The target was DNA polymerase III subunit chi from a Gammaproteobacteria bacterium.

Target sequence: MTEATFLASGNTMIEAVNFTAELSNKILLNQDDVAQAERIDIFCNDIGDAEKLDEVLWAKPKYSIISHSLVDKGQDDLIRIGYPGTKFNLLSDCLINLSPDLPKNLDTYKYYLQLVIMDGGDLRARAADTWSKCKELGLSTKFIEAT

Starting minibinder sequence: SAFQRVFAEMLARMMRILRKLNREGNKDDALAALRQFALTALTLIEKYGRDEVLIEIFVNALQEGKKEGFPEEVKELIRKYVKQAN

The predicted pose of the binder on its target:
Amino acid sequence: MTEATFLASGNTMIEAVNFTAELSNKILLNQDDVAQAERIDIFCNDIGDAEKLDEVLWAKPKYSIISHSLVDKGQDDLIRIGYPGTKFNLLSDCLINLSPDLPKNLDTYKYYLQLVIMDGGDLRARAADTWSKCKELGLSTKFIEAT
Amino acid sequence: SAFQRVFAEMLARMMRILRKLNREGNKDDALAALRQFALTALTLIEKYGRDEVLIEIFVNALQEGKKEGFPEEVKELIRKYVKQAN
């Protein structure tokens, strides 16, 4: 059964993108217990955020060499980056969701990580709605503040 | 396998970074980059059960790097990681 974890990831989408880059590297290197995965899918709110994350993953951490690409360009990478209109064609262990909205097919992942942007506004409110939807789906859900 | 190919591509990127830093005379940055890369590569080798092909790819990439005219401190660190991988 998919385990849903909601993670406080900063106050803005830009901060959440940086958080996601650090987190995905840690998970792949077994340096964070929040998930265990050999491959990570990351779903972004739009293509602009996806392209920014693609760039940031070369810099965070500094000297990163973890393979990644936008999902429509690469199939074998350890990190695949999606956005509305794209599909993840290969199974993966973990989905990190940067969109405030609940994705389709989240039940195919062992780990579902919902990033919560603490903006005091729309993004935070939509995350609360998504939390309620996860509970309605019967998912085991928990919240982790930033460490 | 597909992961072995991905791993080889990651190591090729590391070598490009190290060569660039060496050409620029950035010894301290080259040492820092090499430490970060070796940590990543060795962690992945362990994660995949010390697959002999992954170890071979890593060792071969580092040993080809010794031919690049790196500073002695960088070469010493390369030797350490080659020993640690074996």
């Amino acid at each position: 059964m998919t385990e849903a974890t909601f993670l406080a990831s900063g106050n803005t989408m830009i901060e959440a993108v940086n958080f996601t880059a650090e987190l995905s590297n840690k998970i792949l290197l077994n340096q964070d217990d929040v998930a265990q995965a050999e491959r990570i899918d990351i779903f972004c709110n739009d293509i602009g955020d996806a392209e920014k994350l693609d760039e940031v993953l070369w810099a965070k951490p500094k000297y990163s060499i973890i393979s990644h690409s936008l999902v429509d360009k690469g199939q074998d990478d350890l990190i695949r980056i999606g956005y509305p209109g794209t599909k993840f064609n290969l199974l993966s262990d973990c989905l990190i969701n940067l969109s405030p909205d609940l994705p389709k097919n989240l039940d195919t992942y062992k780990y579902y990580l919902q990033l919560v942007i603490m903006d005091g506004g729309d993004l935070r409110a939509r995350a609360a709605d998504t939390w309620s939807k996860c509970k309605e789906l019967g998912l085991s859900t928990k919240f982790i503040e930033a460490t | 396998s597909a992961f072995q190919r991905v791993f080889a591509e990651m190591l090729a990127r590391m070598m490009r970074i190290l060569r660039k830093l060496n050409r620029e005379g950035n010894k301290d940055d080259a040492l820092a980059a090499l430490r970060q890369f070796a940590l990543t590569a060795l962690t992945l080798i362990e994660k995949y059960g010390r697959d002999e092909v992954l170890i071979e790819i890593f060792v071969n990439a580092l040993q080809e790097g010794k031919k690049e005219g790196f500073p002695e401190e960088v070469k010493e660190l390369i030797r350490k990681y080659v020993k640690q991988a074996n």

All structures and binding outcomes described here were computed, and none was measured.

The first variant changed the binder's alanine 32 to isoleucine and came out about level with the starting design in the prediction. On helix 2, alanine had only grazed the target's Tyr63, whereas isoleucine lay against it. Binder Asp29 gained a hydrogen bond to that tyrosine while Gln36 lost contact with it, so gains and losses may have cancelled. The starting design remained the parent, the design on which the next change was made.

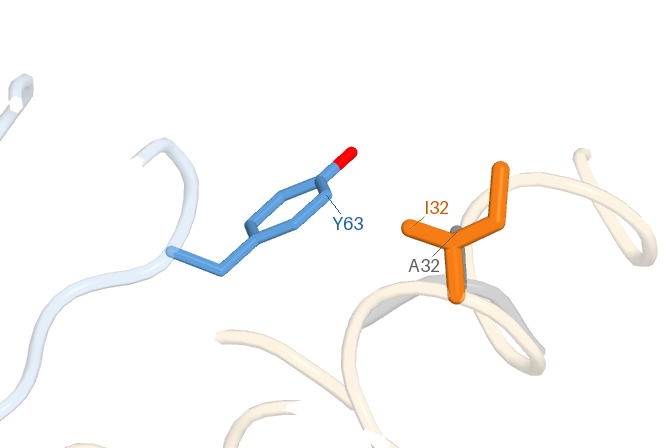
Alanine 32 to isoleucine beside Tyr63, with the old side chain in gray, the new one in orange and the target residue in blue. Each close-up shows one of several predicted models, with close polar atoms joined by dashes; the discussion ignores those that don't recur across predictions.

Changing the binder's neighbouring alanine 33 to valine gave a variant predicted to bind worse. Both side chains touched target Tyr63. Binder Arg13 and Gln36 gained hydrogen bonds to the target backbone, but Gln36 stopped resting against Tyr63. The branched valine may have been too bulky for this spot, and alanine stayed.

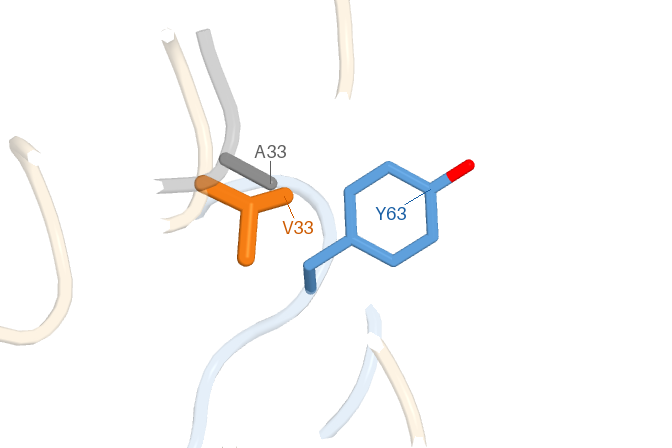
Alanine 33 to valine, with target Tyr63.

On binder helix 1, arginine 5 to histidine left predicted binding about the same. Arginine had formed a salt bridge with target Asp76, while histidine made no lasting contact, and binder Val6 shifted from Asp76 to target Leu78. The salt bridge apparently contributed little, although the parent kept its arginine.

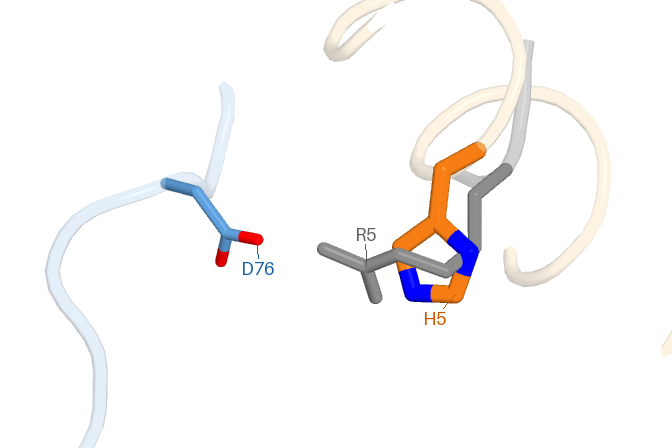
Arginine 5 to histidine, with target Asp76.

The variant with glutamine 36 to methionine, on binder helix 2, was predicted to bind better. Glutamine had leaned on target Tyr63, and methionine reached both Tyr63 and Pro61. A flexible, nonpolar side chain plausibly suited these rings better than a polar amide did. Elsewhere, binder Met10 gained contact with target Leu78, and binder Met14 lost contact with target Ile65. This variant became the parent.

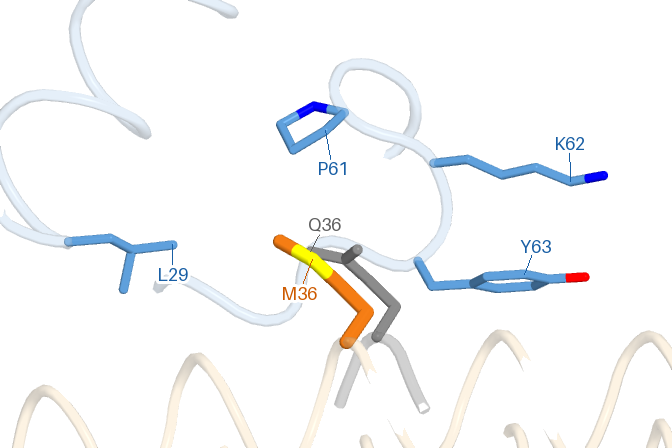
Glutamine 36 to methionine, with target Leu29, Pro61, Lys62 and Tyr63.

Further along that helix, leucine 44 to methionine made no real difference by the score. Methionine preserved leucine's contact with target Leu78 and extended to Leu28, while binder Lys47 came away from target Asn30. Either hydrophobic side chain seemed adequate, and leucine was retained.

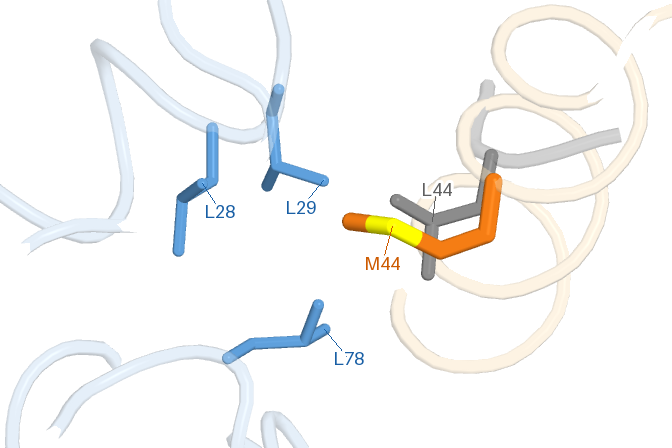
Leucine 44 to methionine, with target Leu28, Leu29 and Leu78.

The change of phenylalanine 37 to tryptophan, in the middle of binder helix 2, came out behind in the prediction. Like phenylalanine, tryptophan touched target Tyr63 and Ile65, and it added a hydrogen bond to the Tyr63 backbone. However, binder Met36 lost Tyr63 and binder Thr40 lost Ile65. The larger ring probably crowded its neighbours off the target, and the change was dropped.

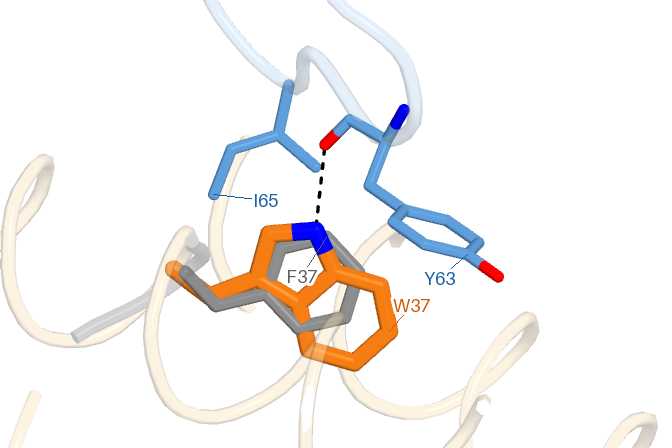
Phenylalanine 37 to tryptophan, with target Tyr63 and Ile65.

Changing the binder's leucine 42 to phenylalanine produced a near tie in the prediction. Although this position lay on helix 2, neither residue engaged the target consistently. Binder Thr40 and Lys47 lost their respective contacts with target Ile66 and Asn30 at no evident cost. The parent was unchanged.

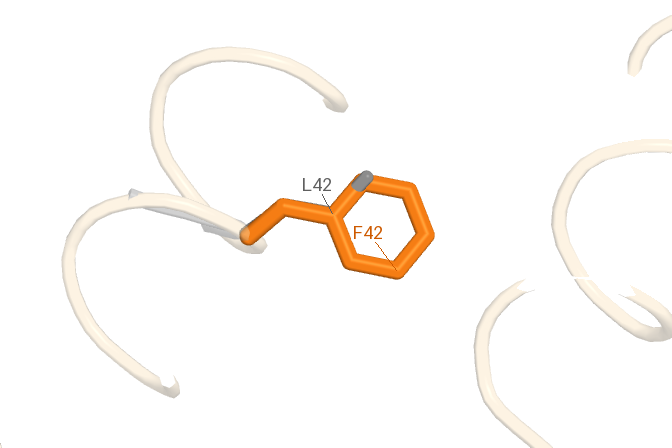
Leucine 42 to phenylalanine, with no target residue near enough to be drawn.

With aspartate 29 to glutamate, early in helix 2, the binder was predicted to bind about as well as the parent. Aspartate had only brushed target Tyr63, while the longer glutamate hydrogen-bonded to it and formed a salt bridge with target Lys62. Binder Met10 lost target Leu78. Polar contacts compete with water, which may explain why the new ones brought no net benefit. Aspartate stayed.

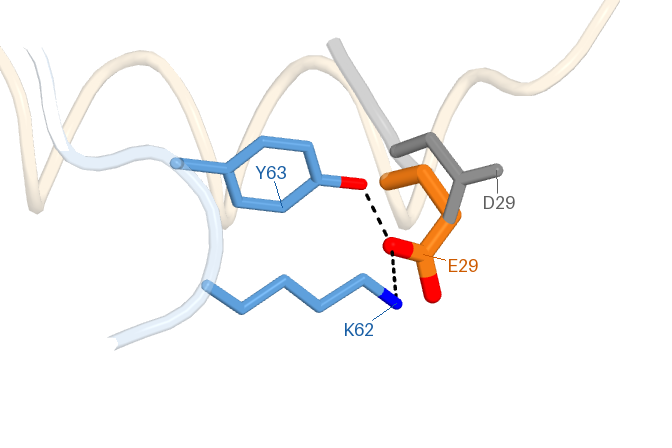
Aspartate 29 to glutamate, with target Lys62 and Tyr63.

The binder variant with alanine 33 to leucine was far inferior by the score. Leucine still met target Tyr63, but binder Phe37 lost that tyrosine and binder Arg13 lost target Ile65. New contacts from binder Met14 and Asp29, including a salt bridge from Asp29 to target Lys62, did not compensate. As with valine, excess bulk was the likely cause, and the variant was set aside.

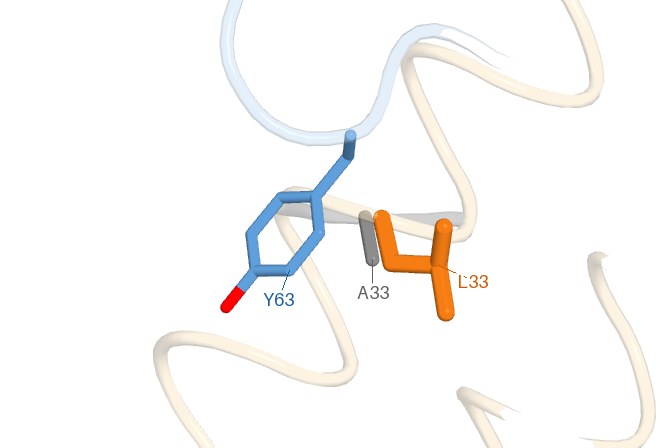
Alanine 33 to leucine, with target Tyr63.

At the same position, alanine 33 to glutamine was predicted to bind far worse than the parent. Glutamine kept the contact with target Tyr63 and hydrogen-bonded to its backbone, and binder Asp29 and Ala32 also engaged the tyrosine. Yet binder Leu21 and Phe37 lost it, and binder Arg13 lost target Ile65. Polar and nonpolar replacements had now both fared poorly, which suggested a limit on size. Alanine was kept.

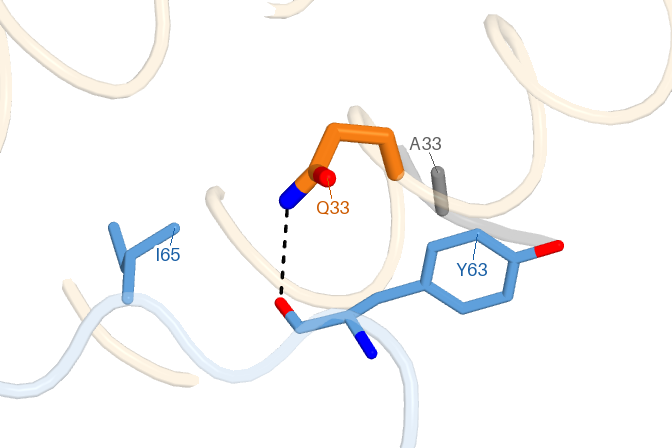
Alanine 33 to glutamine, with target Tyr63 and Ile65.

Changing the binder's alanine 32 to leucine put the variant behind in the prediction. Leucine turned a glancing touch on target Tyr63 into a fuller contact, but binder Met36 lost its own contact with that residue. Isoleucine had made a similar trade without penalty when position 36 was glutamine, so displacing methionine may have cost more, although the differing shapes of leucine and isoleucine could also have mattered. The parent stood.

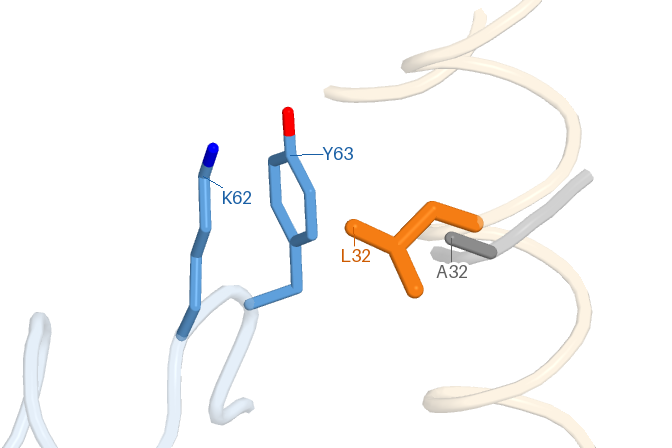
Alanine 32 to leucine, with target Lys62 and Tyr63.

At the far end of binder helix 2, tyrosine 48 to lysine was superior by the score. Tyrosine had rested against target Glu38, whereas lysine formed a salt bridge with it, and no other contact changed. Pairing a positive side chain with the carboxylate was the likely source of the gain. This variant, carrying Met36 and Lys48, became the parent.

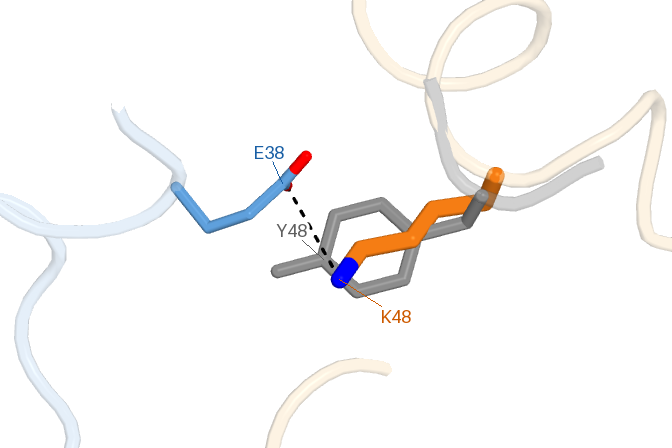
Tyrosine 48 to lysine, with target Glu38.

On the same helix, threonine 43 to arginine was predicted to bind worse. Arginine kept threonine's contact with target Leu29 and also reached Gln31, while Leu29 exchanged binder Thr40 for Leu44 as a partner. A long, charged side chain with no salt bridge may have been a poor match for this leucine. Threonine was retained.

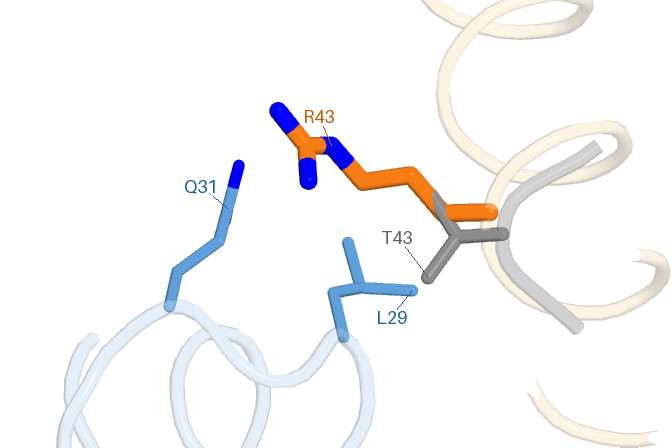
Threonine 43 to arginine, with target Leu29 and Gln31.

On binder helix 3, glutamate 52 to lysine came out roughly even with the parent in the prediction. Neither side chain held a contact with the target, and the interface was undisturbed, so the charge here appeared to matter little. The change was not carried forward.

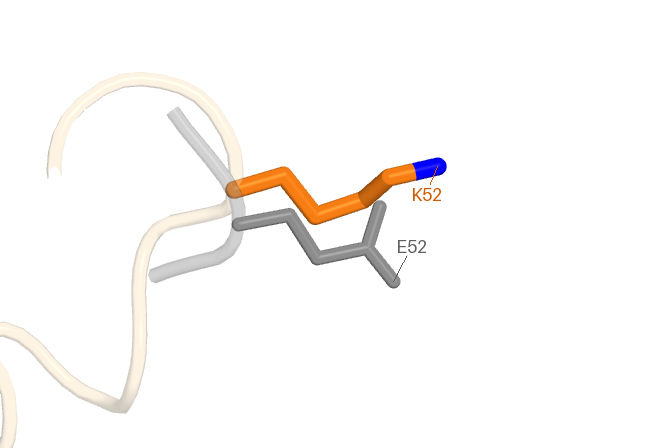
Glutamate 52 to lysine, with no target residue near enough to be drawn.

Back on binder helix 2, phenylalanine 37 to glycine came out ahead in the prediction. Phenylalanine had pressed against target Tyr63 and Ile65, while glycine scarcely reached Ile65. With the ring gone, however, binder Ile17 and Ala32 gained contact with Tyr63, and binder Arg13 hydrogen-bonded to the backbone of target Ser64. Glycine usually destabilizes a helix, but here the freed space may have let the surfaces settle together, consistent with the setback from tryptophan. This variant became the parent.

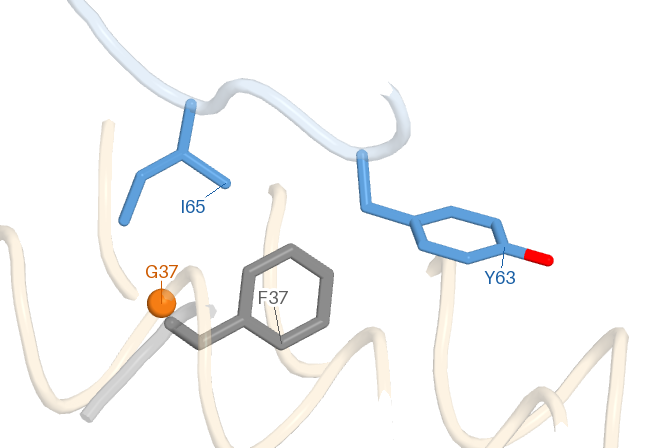
Phenylalanine 37 to glycine, with target Tyr63 and Ile65.

Changing that glycine 37 to isoleucine gave a variant predicted to bind far worse. Isoleucine restored the direct contacts with target Tyr63 and Ile65 that glycine largely lacked, but binder Met14 lost Ile65 and binder Met36 lost target Pro61. Filling this space again seemed to disturb the surrounding fit, perhaps aggravated by branching close to the backbone. Glycine stayed.

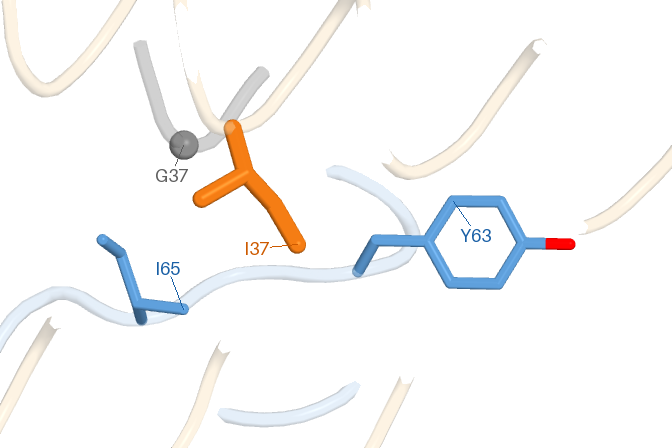
Glycine 37 to isoleucine, with target Tyr63 and Ile65.

The best design overall combined glutamine 36 to methionine, tyrosine 48 to lysine and phenylalanine 37 to glycine. It was predicted to bind far better than the starting design, and its interface was modelled with confidence.

Final sequence: SAFQRVFAEMLARMMRILRKLNREGNKDDALAALRMGALTALTLIEKKGRDEVLIEIFVNALQEGKKEGFPEEVKELIRKYVKQAN

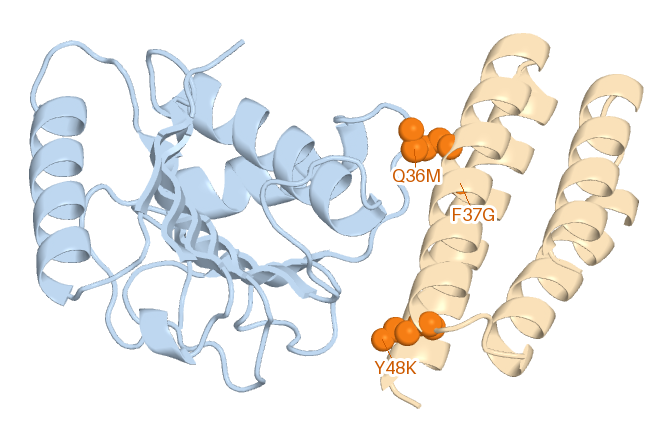
The whole final complex, with the target in pale blue, the binder in pale orange and the side chains that differ from the start as orange spheres.

The predictions favored a binder that surrounded target Tyr63 and Ile65 with mostly nonpolar side chains while leaving them room. Binder Met10, Arg13, Met14, Ile17 and Leu21 served this region from helix 1, as did Ala32, Ala33, Met36 and Thr40 from helix 2. Among the residues tried, the preferred ones were alanine at 33, glycine at 37 and a flexible, hydrophobic methionine at 36 that also reached target Pro61. Alanine sufficed at 32.

Further along helix 2, the predictions favored a positive side chain at binder position 48 opposite target Glu38 and a compact threonine at 43 beside target Leu29, with either leucine or methionine at 44. Binder Lys47 hydrogen-bonded to the target backbone but was never varied. The main thing to avoid was bulk at binder positions 33 and 37, along with leucine at 32 and arginine at 43. In these models, a larger side chain often made new contacts at the expense of its neighbours.